The site on this target, a ribosomal protein eL8/eL30/eS12/Gadd45 domain-containing protein, posed a problem of mixed chemistry. Its largely helical surface set phenylalanine, leucine and methionine side chains among amides and charges of both signs. A binder had to cover the nonpolar groups while leaving the polar ones either a partner or access to water.

Target sequence: MSIDQILNFLGLAMRAGKVKTGESVIVNEIKKGNLKLVIVANDASDNTAKLITDKCKSYKVPFRKFGNRNELGIALGKGERVNVGITDPGFAKKLLSMIDEYHKE

The starting design, an 89-residue minibinder: SEKRRLLLSAMRYIMVAYLEDPRRRRRLRREYEREGEEALRRIGKAVFRRRLRYYEFEEEYLELLDRPEVMREFLRRYRGMIERRLRRR

A model of the two together, with the target as the first chain:
């Protein structure tokens, strides 16, 4: 499993309308129970990373650190992004599996 | 099933991404003019198989793709969308 395979699949999820991004949007969607996976960029600030991961823990939302802000932004066809939320259980489960396999290598 | 639902959703957006390339769009248009729906089945299935392998989907998904009812449902849902995209330059 390569980083390009994961970023390409994330872009597919974005085309499917299954992706949210933006700190306040992500926090709000976590509270609503709408996110099935949250990805935080490895180069997110300590404050941003702590805020998002603490919310995920509190609301029992799976989260992973993956990529950097430029890679996530390009995958979504947008500017830099430090956090990405997946709203669909199927896309989330596949993305989680891909990221976990990548991290084992 | 949950796996069938994910597969059908992925197939839709795989096809959308495939047709963003004008060369691929023109090729599929020519084959569609020649064979009709069979071109969509043949070329679509090859594209889906290649992308599912690229994303390293479990073999159960490739087995589902081989079931005739899956391609039949894909075309029932998305043939109109595909045809509209094939009209683009």

All structures were computed, and calculation rather than experiment decided whether a substitution strengthened binding, weakened it or left it alone.

In the starting model, the binder's first helix placed L6 against target G90 and F91, Y13 against target L12, R15 and A16, and I14 against target L12. Binder A17 lay against target R15, which formed a salt bridge with binder E20. The third helix and the loop after it brought binder R51, Y54, Y55, E56 and F57 to a surface made of target M1, Q5, N8, F9, L12, K94 and M98. Each mutant was made from, and compared with, the working design, meaning the best sequence up to that point.

The first mutant, E56K, was predicted to stabilize the complex. In the loop after the binder's third helix, the glutamate had rested against target M1 and hydrogen-bonded to target Q5, with a backbone hydrogen bond to target K94. Lysine gave up the bond to Q5 and kept the rest. The gain may have been electrostatic, since the new positive charge lay in the neighborhood of target E101. E56K entered the working design.

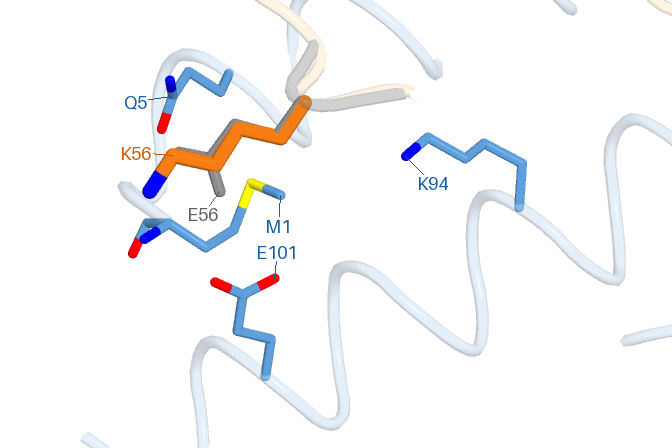
E56K is shown with target M1, Q5, K94 and E101, with the old side chain in gray, the new one in orange and target residues in blue. These views use one predicted model apiece and draw its polar contacts as dashes; some don't hold up in repeat predictions, and the text doesn't count them.

With S9F, in the binder's first helix, predicted affinity fell. The serine had only grazed target F91, whereas the phenylalanine packed against it. Contact between aromatic rings is often useful, so the new interaction did not explain the loss. Accommodating a large ring here may have cost more than the packing returned, and serine was retained.

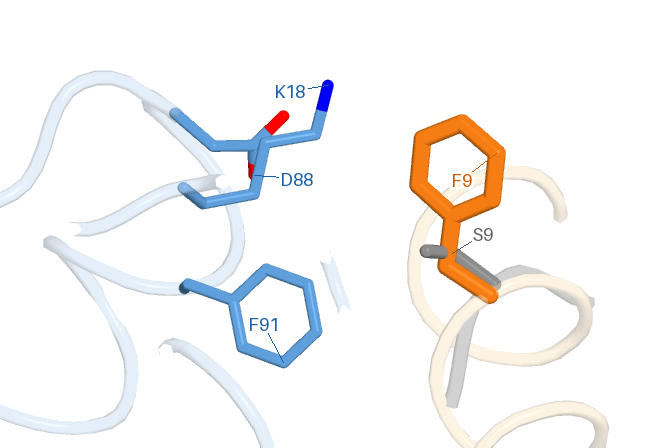
S9F is shown with target K18, D88 and F91.

S9K, at the same position, was strongly disfavored by the calculation. The lysine lay against target F91 and reached target D88 to form a salt bridge. An exposed ion pair often repays little of the cost of stripping water from its charges, and this binder was already rich in positive residues. Both larger side chains had added contact and fared worse, which suggested that position 9 suited a small residue.

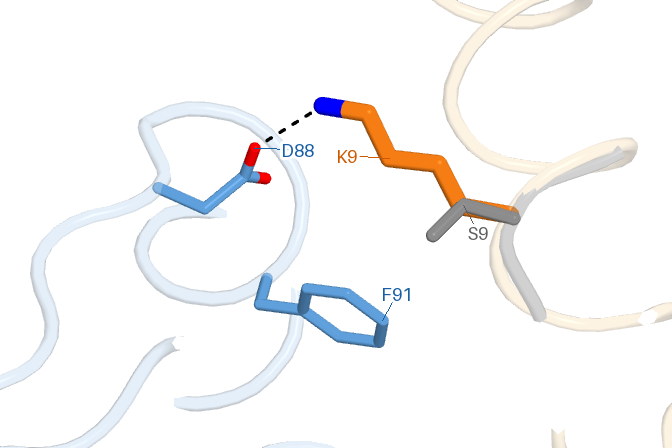
S9K is shown beside target D88 and F91.

Y13M was predicted to destabilize the complex severely. From the middle of the first helix, the tyrosine had spread across target L12, R15 and A16, while methionine reached only A16. A flexible, narrow chain apparently could not replace a broad ring that covered both aliphatic residues and part of an arginine, even though it was hydrophobic.

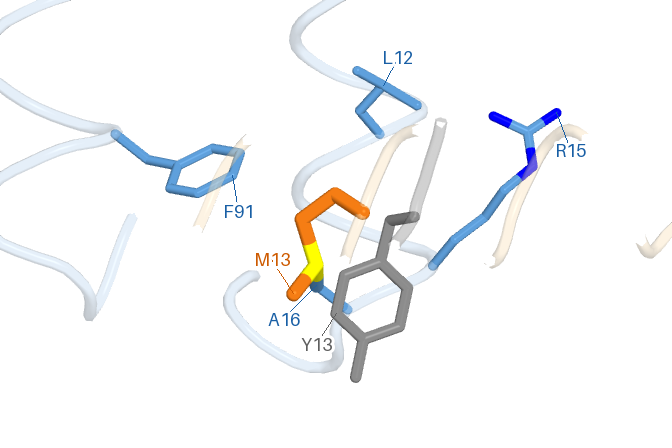
Y13M is shown with target L12, R15, A16 and F91.

Predicted affinity also fell sharply with Y13R. The calculation found no reliable placement for this mutant, so nothing could be said about what replaced the tyrosine's contacts. In the earlier arrangement, arginine would have brought a positive charge close to target R15 and onto the nonpolar surface of target L12 and A16. Together with the methionine result, this pointed to a need for the ring at binder position 13.

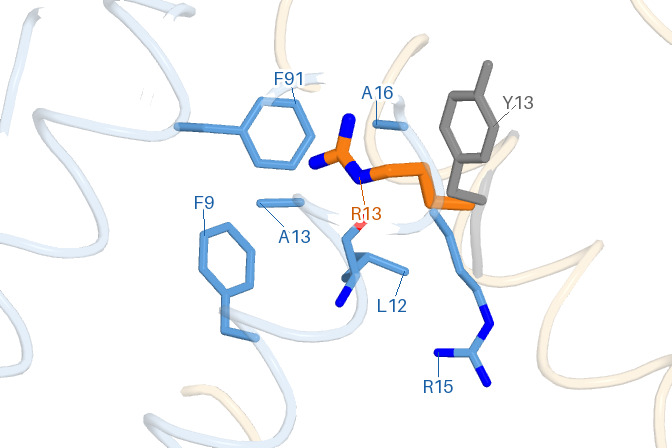
Y13R is laid onto the earlier design's pose, with target F9, L12, A13, R15, A16 and F91.

The calculation heavily disfavored L6P, near the start of the first helix. Leucine had covered target G90 and F91, and with proline the binding geometry became uncertain. Proline lacks the backbone amide hydrogen used in helical hydrogen bonding and offers little reach. It could therefore have distorted the helix as well as removing the leucine's packing.

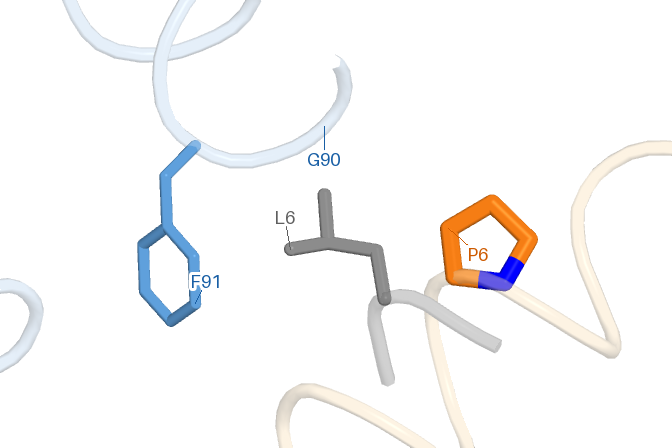
L6P is shown next to target G90 and F91.

Y55R, at the end of the third helix, was predicted to destabilize the complex greatly. The tyrosine had hydrogen-bonded to target N8, nestled against target N8, F9 and M98, and made a backbone hydrogen bond to target K94. The mutant could not be positioned with confidence. Arginine can donate hydrogen bonds, but its charge was probably a poor match for a site lined by phenylalanine and methionine, with a lysine close by.

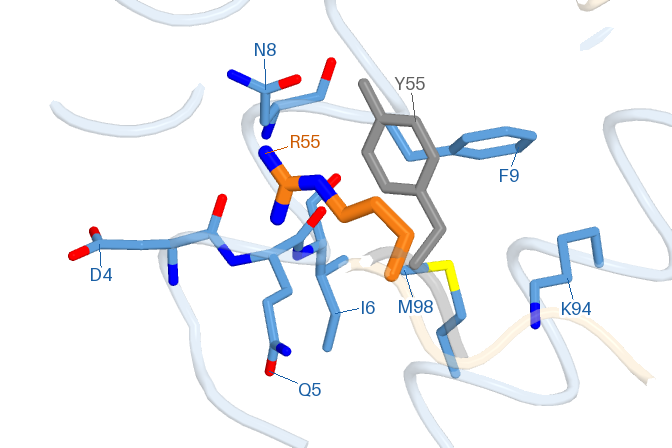
Y55R is overlaid on the earlier design's pose, with target D4, Q5, I6, N8, F9, K94 and M98.

At the neighboring binder position, Y54N brought a large fall in predicted affinity. Y54 had lain against target Q5 and N8 and formed a backbone hydrogen bond to Q5, but no dependable arrangement emerged for the asparagine mutant. Although those target residues were polar, amide side chains also offer flat surfaces on which a ring can rest. Asparagine was probably too short to cover them, and it is also a weak helix former.

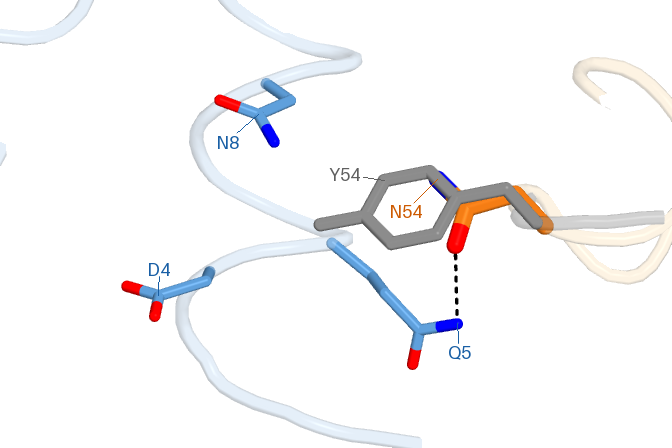
Y54N is shown with target D4, Q5 and N8.

V16Y, back in the first helix, was disfavored by the calculation. Valine had made only marginal contact with target R15, and the tyrosine found no lasting partner on the target. The added bulk thus bought no interface, although the contacts gave no clear reason for the decline.

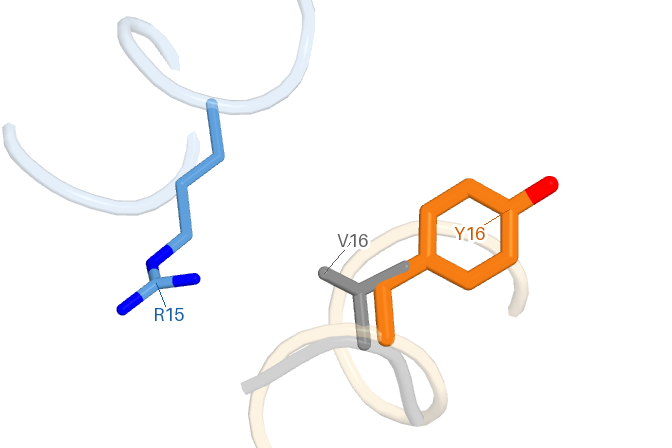
V16Y is shown beside target R15.

When the loop position was changed again, with K56L, predicted affinity fell steeply. The lysine had contacted target M1 and made a backbone hydrogen bond to target K94, whereas the leucine mutant had no well-defined binding mode. Both glutamate and lysine had supported a complex, so the position seemed to prefer a long, charged side chain despite the nearby methionine. The working design kept K56.

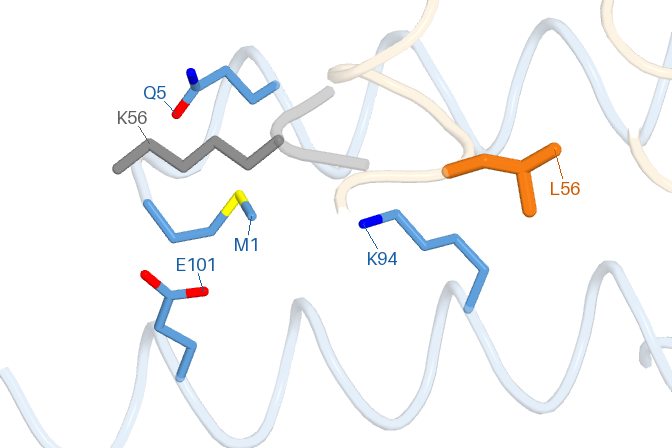
K56L is laid onto the earlier design's pose, with target M1, Q5, K94 and E101.

A10S was predicted to destabilize the complex. This first-helix alanine had brushed target L12, and the serine instead made light contact with target F9 and F91. All of these neighbors were nonpolar, so the hydroxyl may have lost some hydration without gaining a hydrogen bond. Serine's lower helix propensity could have added to the cost.

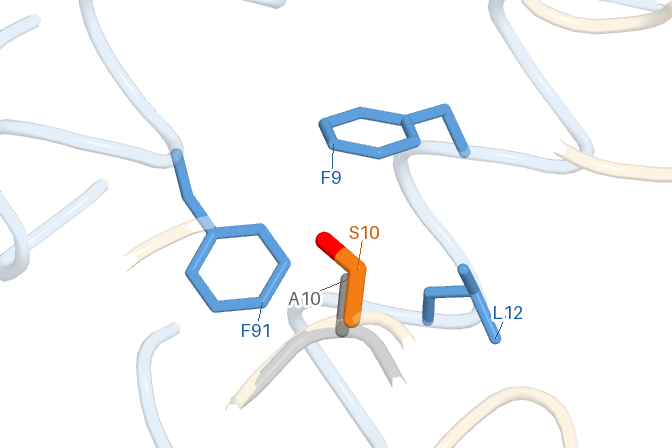
A10S is shown among target F9, L12 and F91.

Two helical turns further along, A17N lowered predicted affinity. The alanine's methyl group had sat against target R15, and asparagine exchanged that packing for a hydrogen bond to the same residue. A surface hydrogen bond competes with water, and this one was evidently not enough to make up for the loss of a compact, helix-favoring residue.

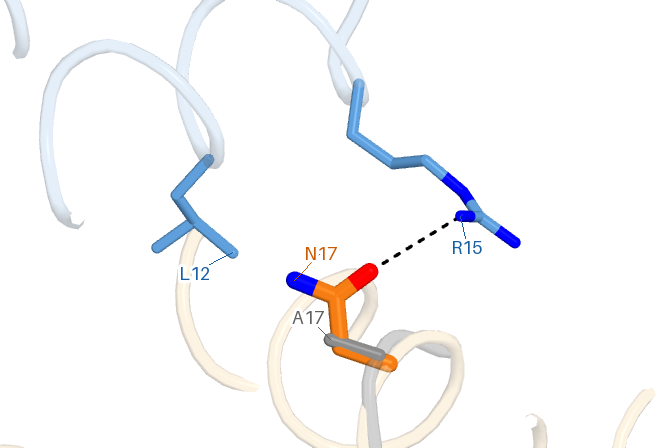
A17N is shown with target L12 and R15.

Y55L was strongly disfavored by the calculation. No trustworthy model of the bound mutant was obtained to compare with the tyrosine's contacts at target N8, F9, K94 and M98. Leucine preserved hydrophobic character but had neither the ring nor the hydroxyl. Since arginine had also fared badly, binder position 55 appeared to need tyrosine's combination of flat shape, reach and uncharged polarity, though these mutants did not separate those features.

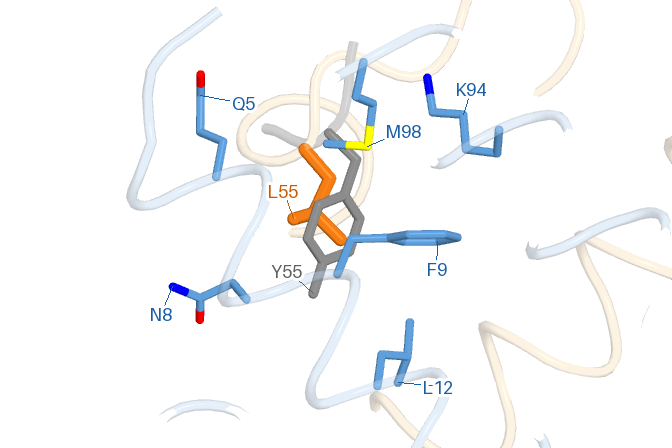
L55, from the substitution Y55L, is shown with target Q5, N8, F9, L12, K94 and M98.

With L6F, predicted affinity rose. Phenylalanine kept the leucine's contacts with target G90 and F91 and extended to target F9 and K94. A glycine leaves a shallow opening on a helix surface, and a flat ring plausibly filled it better while meeting the neighboring aromatics. Unlike proline, it was also compatible with the binder's helix. Elsewhere, binder Y13 lost its packing against target L12, but the balance was favorable, and L6F joined E56K in the working design.

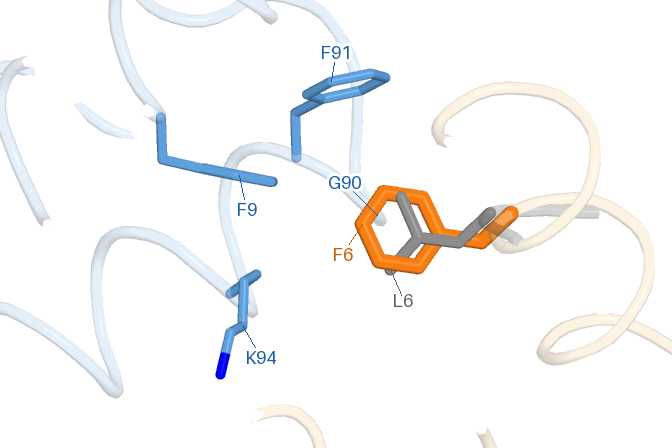
L6F is shown with target F9, G90, F91 and K94.

Y54T was predicted to destabilize the complex markedly. Where the tyrosine had rested on target Q5 and N8, the threonine mutant gave no convincing bound structure. Threonine is short and branches close to the backbone, which tends to suit helices poorly. Its result matched that of asparagine and supported the inference that a small polar group could not stand in for the ring.

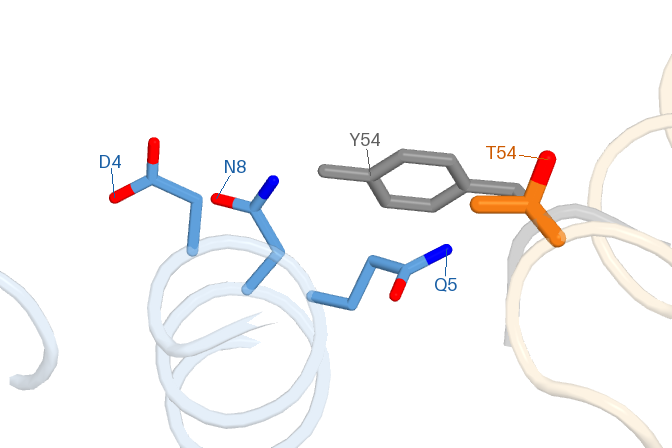
Y54T is shown near target D4, Q5 and N8.

D21S left predicted affinity essentially unchanged. The residue lay in the loop after the binder's first helix, and neither aspartate nor serine made persistent contact with the target. That was consistent with a position contributing little to recognition. The substitution was not carried forward.

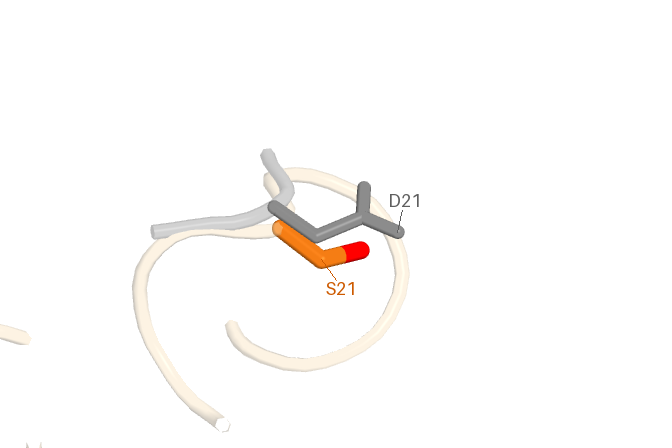
D21S is shown with no target residue close enough to be drawn.

K45L, in the third helix, was favored by the calculation. Neither the lysine nor the leucine engaged the target steadily, so interface contacts did not account for the gain. Leucine may have supported the binder's own fold, or removing a charge may have eased repulsion within a very basic sequence, but both ideas remained conjecture. K45L was added to the working design.

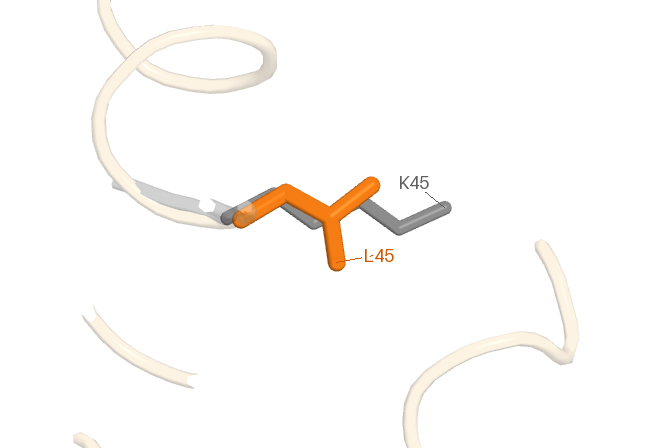
K45L is shown without target residues, none being near enough to draw.

The best design overall carried L6F+K45L+E56K: SEKRRFLLSAMRYIMVAYLEDPRRRRRLRREYEREGEEALRRIGLAVFRRRLRYYKFEEEYLELLDRPEVMREFLRRYRGMIERRLRRR

Its predicted affinity was far above that of the starting design, and its interface was modelled with confidence. Binder K56 formed a salt bridge with target E101 in this model, in keeping with the electrostatic reading of E56K. Binder F6 lay against target G90, F91 and K94, although its contact with target F9 did not persist. That target ring remained covered by binder Y55 and F57, and Y55 also reached target L12.

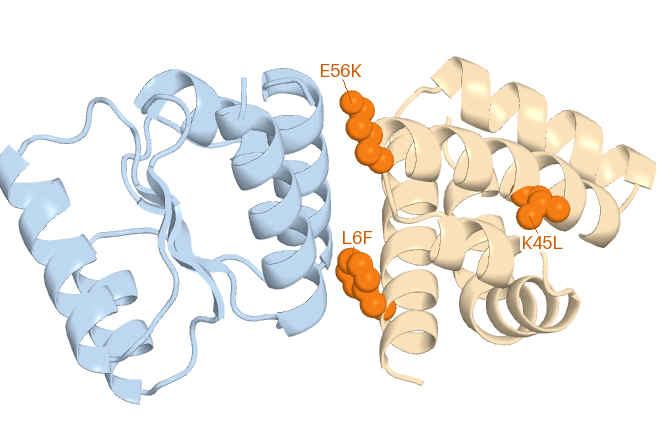
The whole final complex is shown with the target in pale blue, the binder in pale orange and the side chains of L6F+K45L+E56K as orange spheres.

Taken together, the predictions favored a binder that met this target with aromatic side chains from two helices. They preferred phenylalanine at binder position 6, over target G90 and F91, and tyrosine at position 13, across target R15 and A16. They also favored tyrosine at position 54, against target Q5, and at position 55, where it combined a hydrogen bond to target N8 with packing against target F9, L12 and M98. At position 56, lysine within reach of target E101 did best, and away from the interface leucine was preferred at position 45. The links from binder E20 to target R15, binder R51 to target N8, and binder F57 to target F9 and K94 appeared in both the starting and final models, but were never tested by substitution.

Around the rings, the predictions favored keeping the binder's small residues S9, A10, V16 and A17, even where a replacement offered extra packing, a hydrogen bond or a salt bridge. They argued against added bulk at positions 9 and 16, polar groups at 10 and 17, proline at 6 and leucine at 56, and they consistently opposed trading an interface tyrosine for a side chain without a ring.